A binder for this site on the DUF4258 domain-containing protein from Streptomycetaceae faced a mixed chemical surface. Aromatic and aliphatic side chains lay among acidic and basic ones, spread over strands, loops and a helix, and the problem was to cover the nonpolar groups without stranding charges away from water. All structures were computed, and the direction of each change in binding was likewise a prediction that no measurement confirmed.

Target sequence: MTEVFFSDEAEKMRAELTAGEGLAVSGIRTALMLEPRQGERRAGYDPAVEDYVVRLAEETTRGRGISVLYRYHHTMDAVLITWLVVGP

Starting minibinder sequence: DEELLSKLVKSVFNFLGKRDREALAVLRKYVFKMREVAKTSRSETFIKVTRLAGETLEAGEKELN

The predicted pose of the binder on its target:
Amino acid sequence: MTEVFFSDEAEKMRAELTAGEGLAVSGIRTALMLEPRQGERRAGYDPAVEDYVVRLAEETTRGRGISVLYRYHHTMDAVLITWLVVGP
Amino acid sequence: DEELLSKLVKSVFNFLGKRDREALAVLRKYVFKMREVAKTSRSETFIKVTRLAGETLEAGEKELN
């Protein structure tokens, strides 16, 4: 099962989320443990690391929309959530 | 509990994103710390990630001297 971690910056934003927003982020963390490549692939230059974004809509968060930016290291089978971008 | 593992993984990602001596030094620090933990750990994840991070460190040491 894929290990999912939050960067220091992502943790700071995570701590400021509402309950609904926080639950949605916890849900995507769990989903990424099962399927790390589900996001929309972004351009990257390191063959060991894939860059992705997944969008959590306002309907899902019961608040602000959140873009979850993350990187997947396929050899370690690990995800680092690098940024949580809140709005619109 | 998993805080050290988290820092090691973050240091790998950071080094791969910014291949400079400062990032390499942070990676080295956490590889050595995790090697000590892995000596007494029964976690296959801790052992695997530590080994692979060590391989990244060795490659980085060659690249940056």

The 65-residue minibinder met the target through helices 1 and 3. All edits were to the binder, and each mutant was built on and compared with the baseline, the best design up to that point.

## Mutant 1: S6Y

S6Y was predicted to be deleterious. The serine, on helix 1, had rested against target F5, whereas the mutant could not be placed reliably on the target. The phenol ring may have needed more room than the position offered.

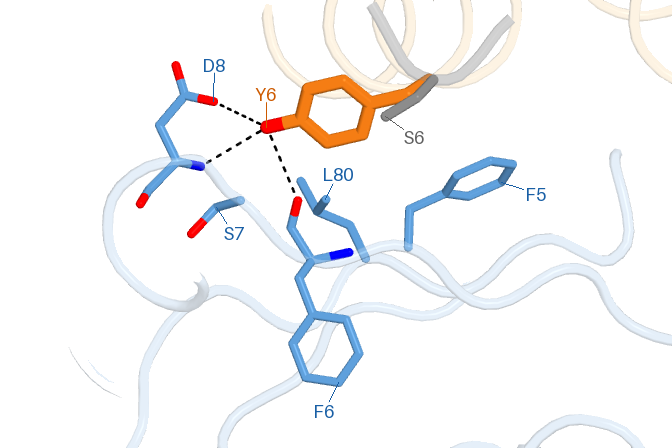
S6Y is shown near target F5, F6 and D8, with the old side chain in gray, the new one in orange and target residues in blue. The close-ups each come from a single predicted structure, whose polar contacts are dashed; the discussion ignores those that don't recur across predictions.

## Mutant 2: F13D

For F13D, the predicted effect was negative. This helix 1 phenylalanine had packed against target R71, H73, V79 and L80, and with aspartate no dependable complex emerged. A short carboxylate probably could not replace the ring's broad nonpolar surface.

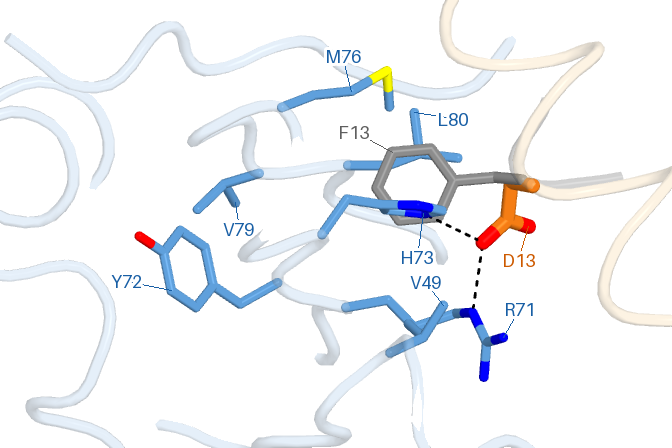
F13D is shown with target R71, H73, V79 and L80.

## Mutant 3: K10M/F13Y

K10M/F13Y, both on helix 1, was predicted to be deleterious, and the binding mode became uncertain. Binder K10 had hydrogen-bonded to the backbone of target F6, touched S7 and formed a salt bridge with D8. Methionine lacked the amine for those polar interactions, while tyrosine added a hydroxyl to a packed ring. Either edit could have been responsible.

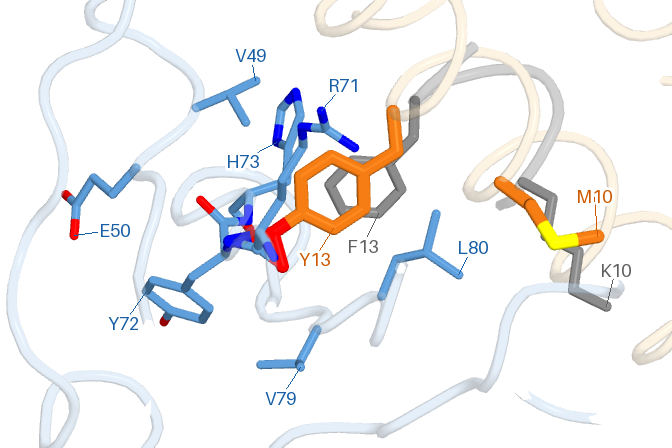
K10M/F13Y is shown with target R71, Y72, H73 and L80.

## Mutant 4: K48M

K48M had a negative predicted effect. The lysine, on helix 3, had only grazed target M76 and D77, yet the mutant lacked a well-defined placement. These sparse contacts did not explain the result.

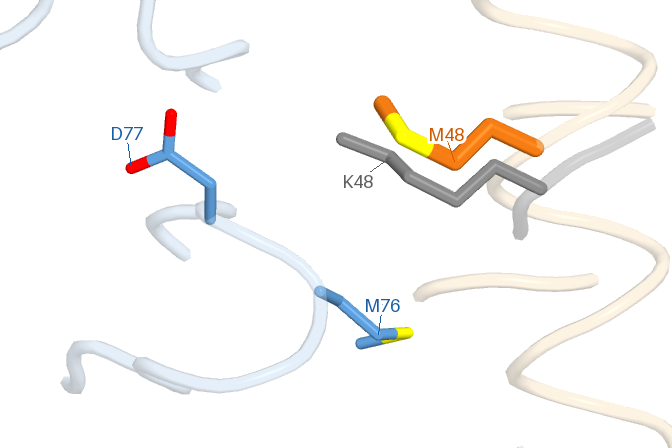
K48M appears beside target M76 and D77.

## Mutant 5: V9F

The predicted effect of V9F was negative. The helix 1 valine had lain against target F5, and phenylalanine gave no trustworthy arrangement of the two chains. Since both side chains were nonpolar, size or shape was the likelier difficulty.

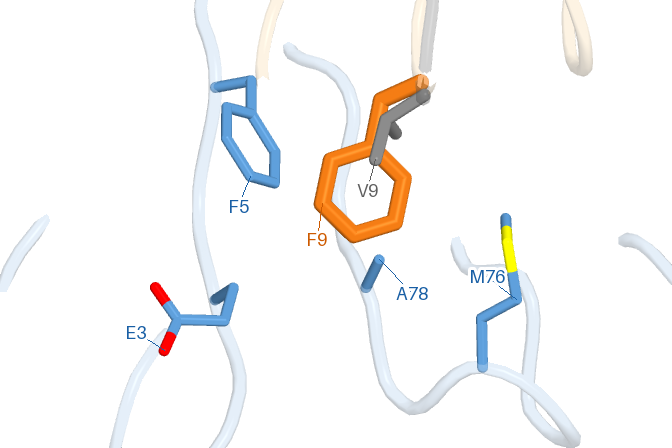
V9F is laid onto the earlier design's pose, near target E3, F5, M76 and A78.

## Mutant 6: V12L

V12L was predicted to be deleterious. Valine had reached from helix 1 to the target loop residue M76, but with leucine the interface was unresolved. Even a modest extension, with the branch farther from the backbone, may have spoiled the fit.

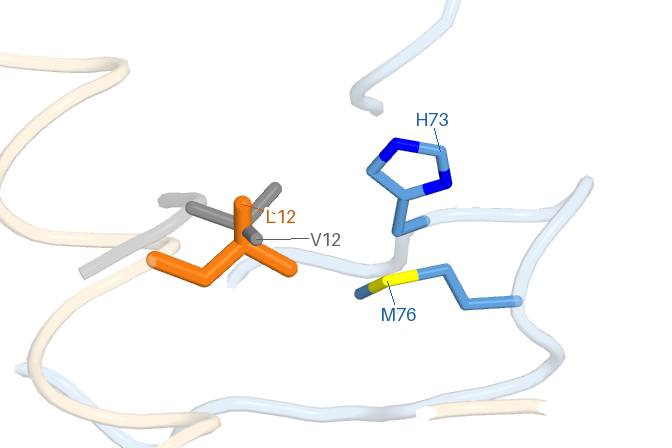
V12L is shown beside target H73 and M76.

## Mutant 7: V12S

With V12S, the predicted effect was negative. The mutant had no reliable orientation, and serine probably offered target M76 too little nonpolar surface. Together with the leucine result, this suggested a need for both the shape and the hydrophobicity of valine.

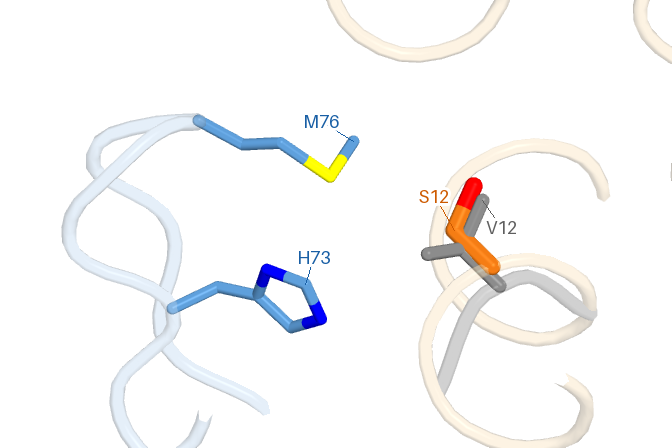
V12S appears with target H73 and M76.

## Mutant 8: S6W

S6W was predicted to be deleterious. Replacing the serine next to target F5 with a bulky indole left the complex poorly defined, as tyrosine had, again suggesting limited space.

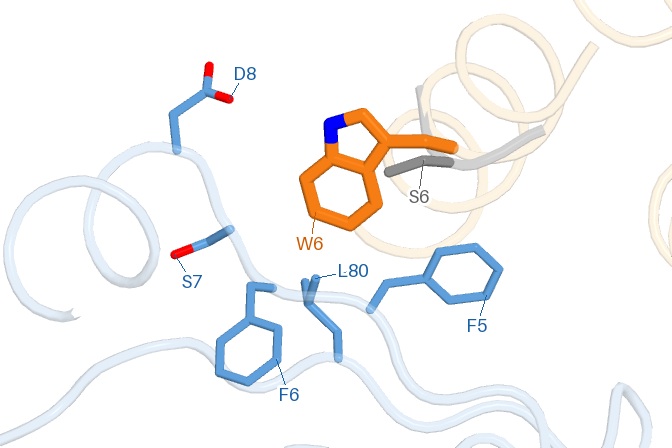
S6W is shown near target F5, F6, S7 and D8.

## Mutant 9: L52I

L52I was predicted to be strongly beneficial, and this mutant replaced the starting design as the baseline. Both isomers packed from helix 3 against target T75 and M76, so the residue's partners alone did not explain the gain. Isoleucine, branched at the β-carbon, may have matched the contour of this loop better.

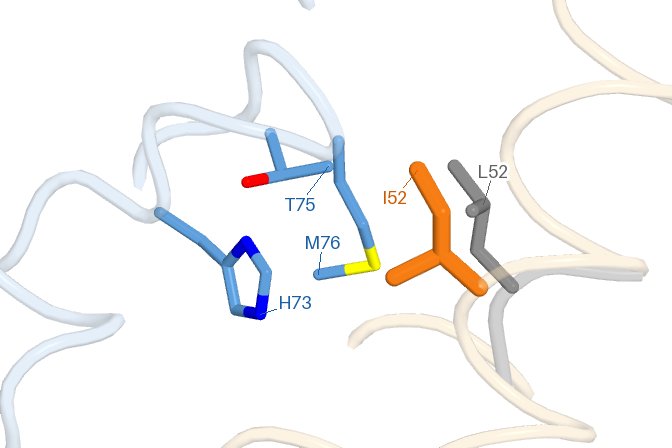
L52I is shown with target H73, T75 and M76.

## Mutant 10: K10V/V49T

K10V/V49T had a strongly negative predicted effect, with no credible bound arrangement. Valine could not supply the lysine side chain's hydrogen bond to the backbone of target F6. Threonine added polarity on helix 3, where binder V49 had just brushed target M76. The two contributions could not be separated.

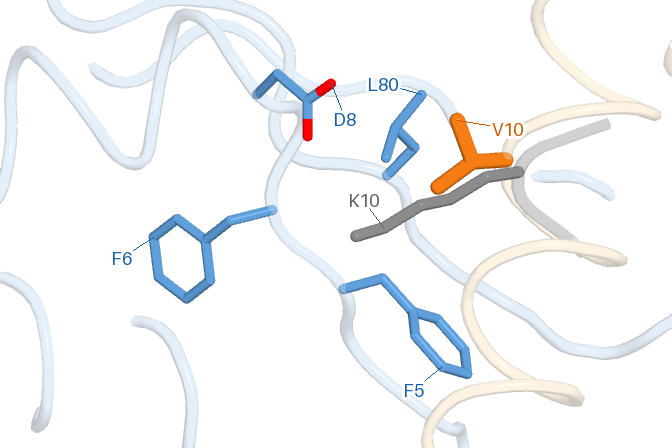
K10V is shown near target F5, F6, D8 and L80.

## Mutant 11: I52V

I52V was predicted to be roughly neutral, and the baseline kept isoleucine. Valine preserved the contacts with target T75 and M76, while binder L5 gained one with target F5. The similar performance of the two residues suggested that β-branching mattered more than length here.

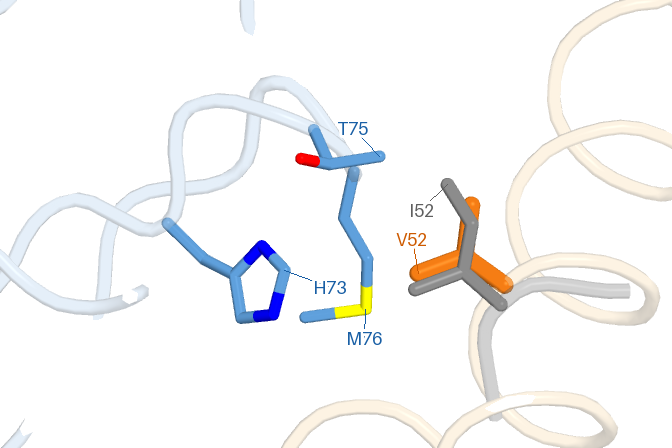
I52V appears beside target H73, T75 and M76.

## Mutant 12: V9E

V9E was predicted to be strongly deleterious. Valine's packing against target F5 gave way to an uncertain binding mode, plausibly because a carboxylate was costly to bury against that ring. Like phenylalanine, glutamate was also larger than valine.

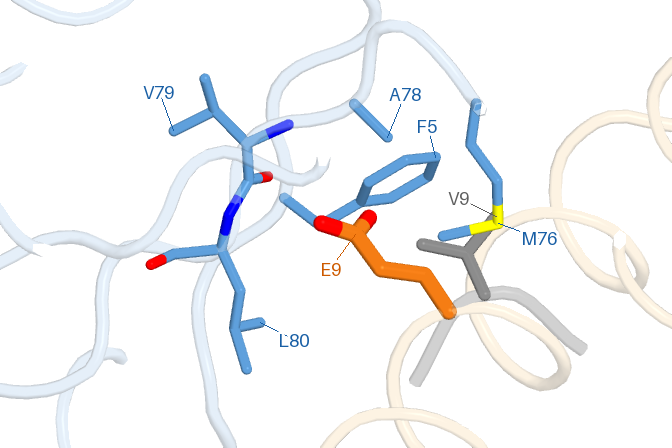
V9E is overlaid on the earlier design's pose, with target F5, M76, A78 and L80.

## Mutant 13: V9W/V49Y

For V9W/V49Y, the predicted effect was strongly negative. Large aromatics replaced one valine lying against target F5 and another at the fringe of target M76, and the binder could no longer be positioned with confidence. Crowding would agree with the V9F result, although neither edit was tested alone.

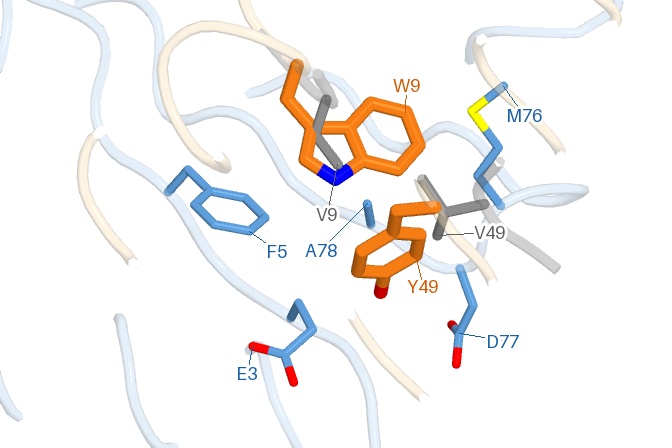
V9W/V49Y is shown with target E3, F5, M76 and D77.

## Mutant 14: S6L

S6L was predicted to be deleterious. Leucine still touched target F5, but binder F13 lost its contact with target A78. The added bulk may have shifted helix 1, consistent with the tyrosine and tryptophan results at this position.

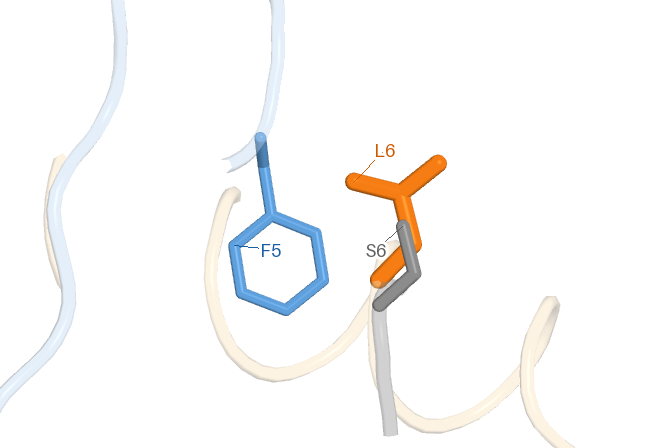
S6L appears next to target F5.

## Mutant 15: F13K

The predicted effect of F13K was strongly negative. In the baseline, the ring nestled among target R71, H73, M76, A78, V79 and L80, whereas lysine yielded no convincing complex. With either charge now disfavored, the loss of aromatic packing seemed the common cause.

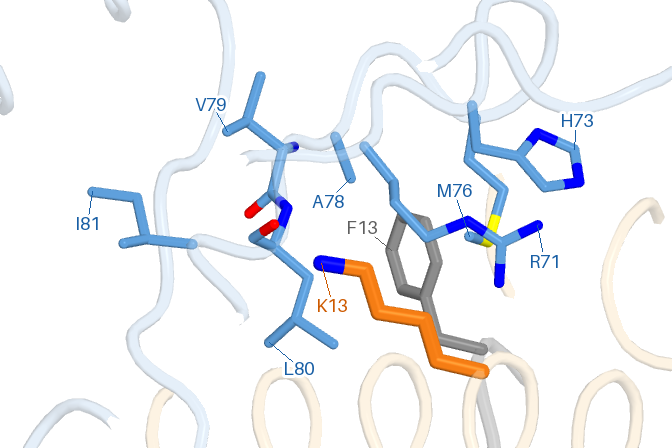
F13K is laid onto the earlier design's pose, among target R71, H73, M76 and L80.

## Mutant 16: G17E

G17E was predicted to be beneficial and joined L52I in the baseline. The helix 1 glycine had scarcely reached target R71, but glutamate formed a salt bridge with it and packed against target Y45. Elsewhere, binder L5 gained contact with target F5, and binder K10 with target L80. Placing an acid within reach of the arginine probably contributed to the gain.

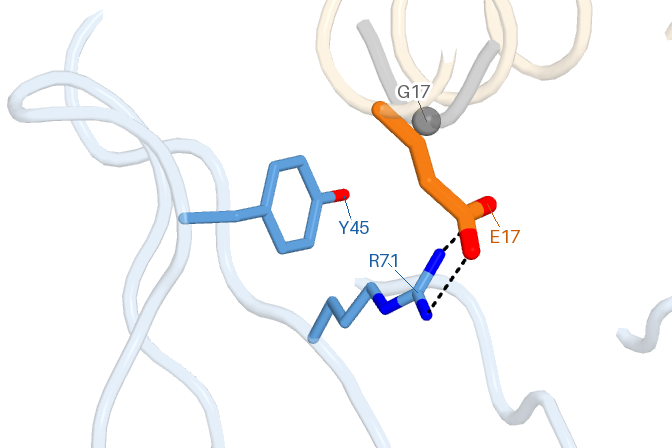
G17E is shown with target Y45 and R71.

## Mutant 17: E2R/L5F

E2R/L5F had a positive predicted effect, and both helix 1 edits were retained. Binder E2 had made no persistent target contact, whereas arginine formed a salt bridge with target E3. Phenylalanine kept leucine's contact with target F5 and extended to target E3, while binder V49 settled against target M76. Charge pairing, broader packing or both may have helped, as neither edit was isolated.

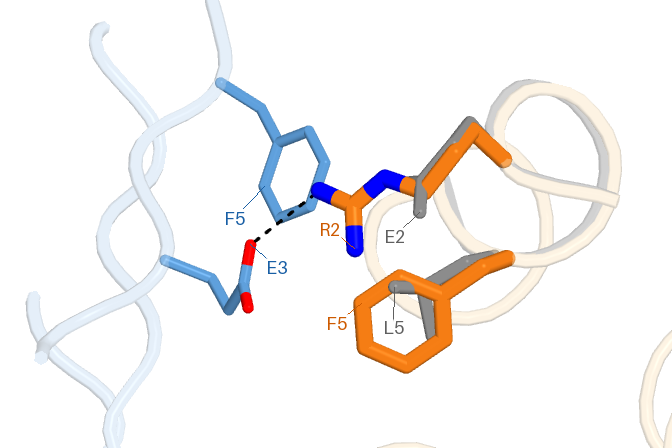
E2R/L5F is shown beside target E3 and F5.

## Final design and target preferences

The best design overall was mutant 17, carrying E2R/L5F/G17E/L52I. It ranked far above the start in predicted binding, and its confidently modelled interface also included a salt bridge from the binder loop residue R19 to target D46.

Final sequence: DRELFSKLVKSVFNFLEKRDREALAVLRKYVFKMREVAKTSRSETFIKVTRIAGETLEAGEKELN

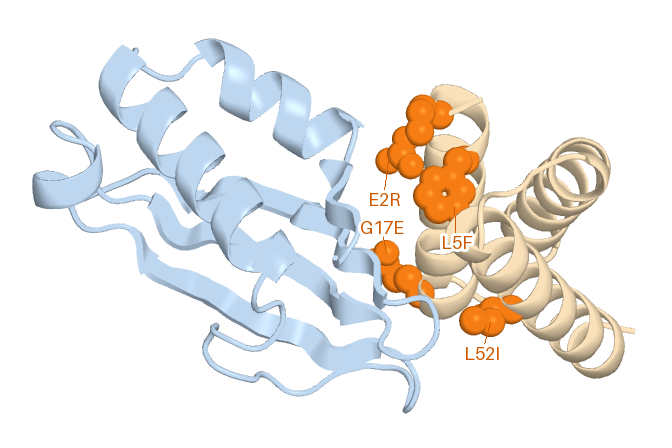
The whole final complex is shown with the target in pale blue, the binder in pale orange and the side chains that differ from the start as orange spheres.

The predictions favored a closely fitted nonpolar center. On helix 1, this meant phenylalanine at position 13 against the target strands around H73 and L80, a small serine at 6 and a compact valine at 9 against target F5, and valine at 12 against target M76. On helix 3, it meant β-branched isoleucine or valine at 52 against target T75 and M76.

Around that center, they favored complementary charges, most clearly glutamate at 17 for target R71. Lysine at 10 for target D8 and the F6 backbone, arginine at 2 for target E3, and packing by phenylalanine at 5 and valine at 49 were also favored, but were tested only in paired edits. The changes to avoid, according to the predictions, were added bulk at binder positions 6, 9 or 12, charge at 9 or 13, serine at 12 and methionine at 48.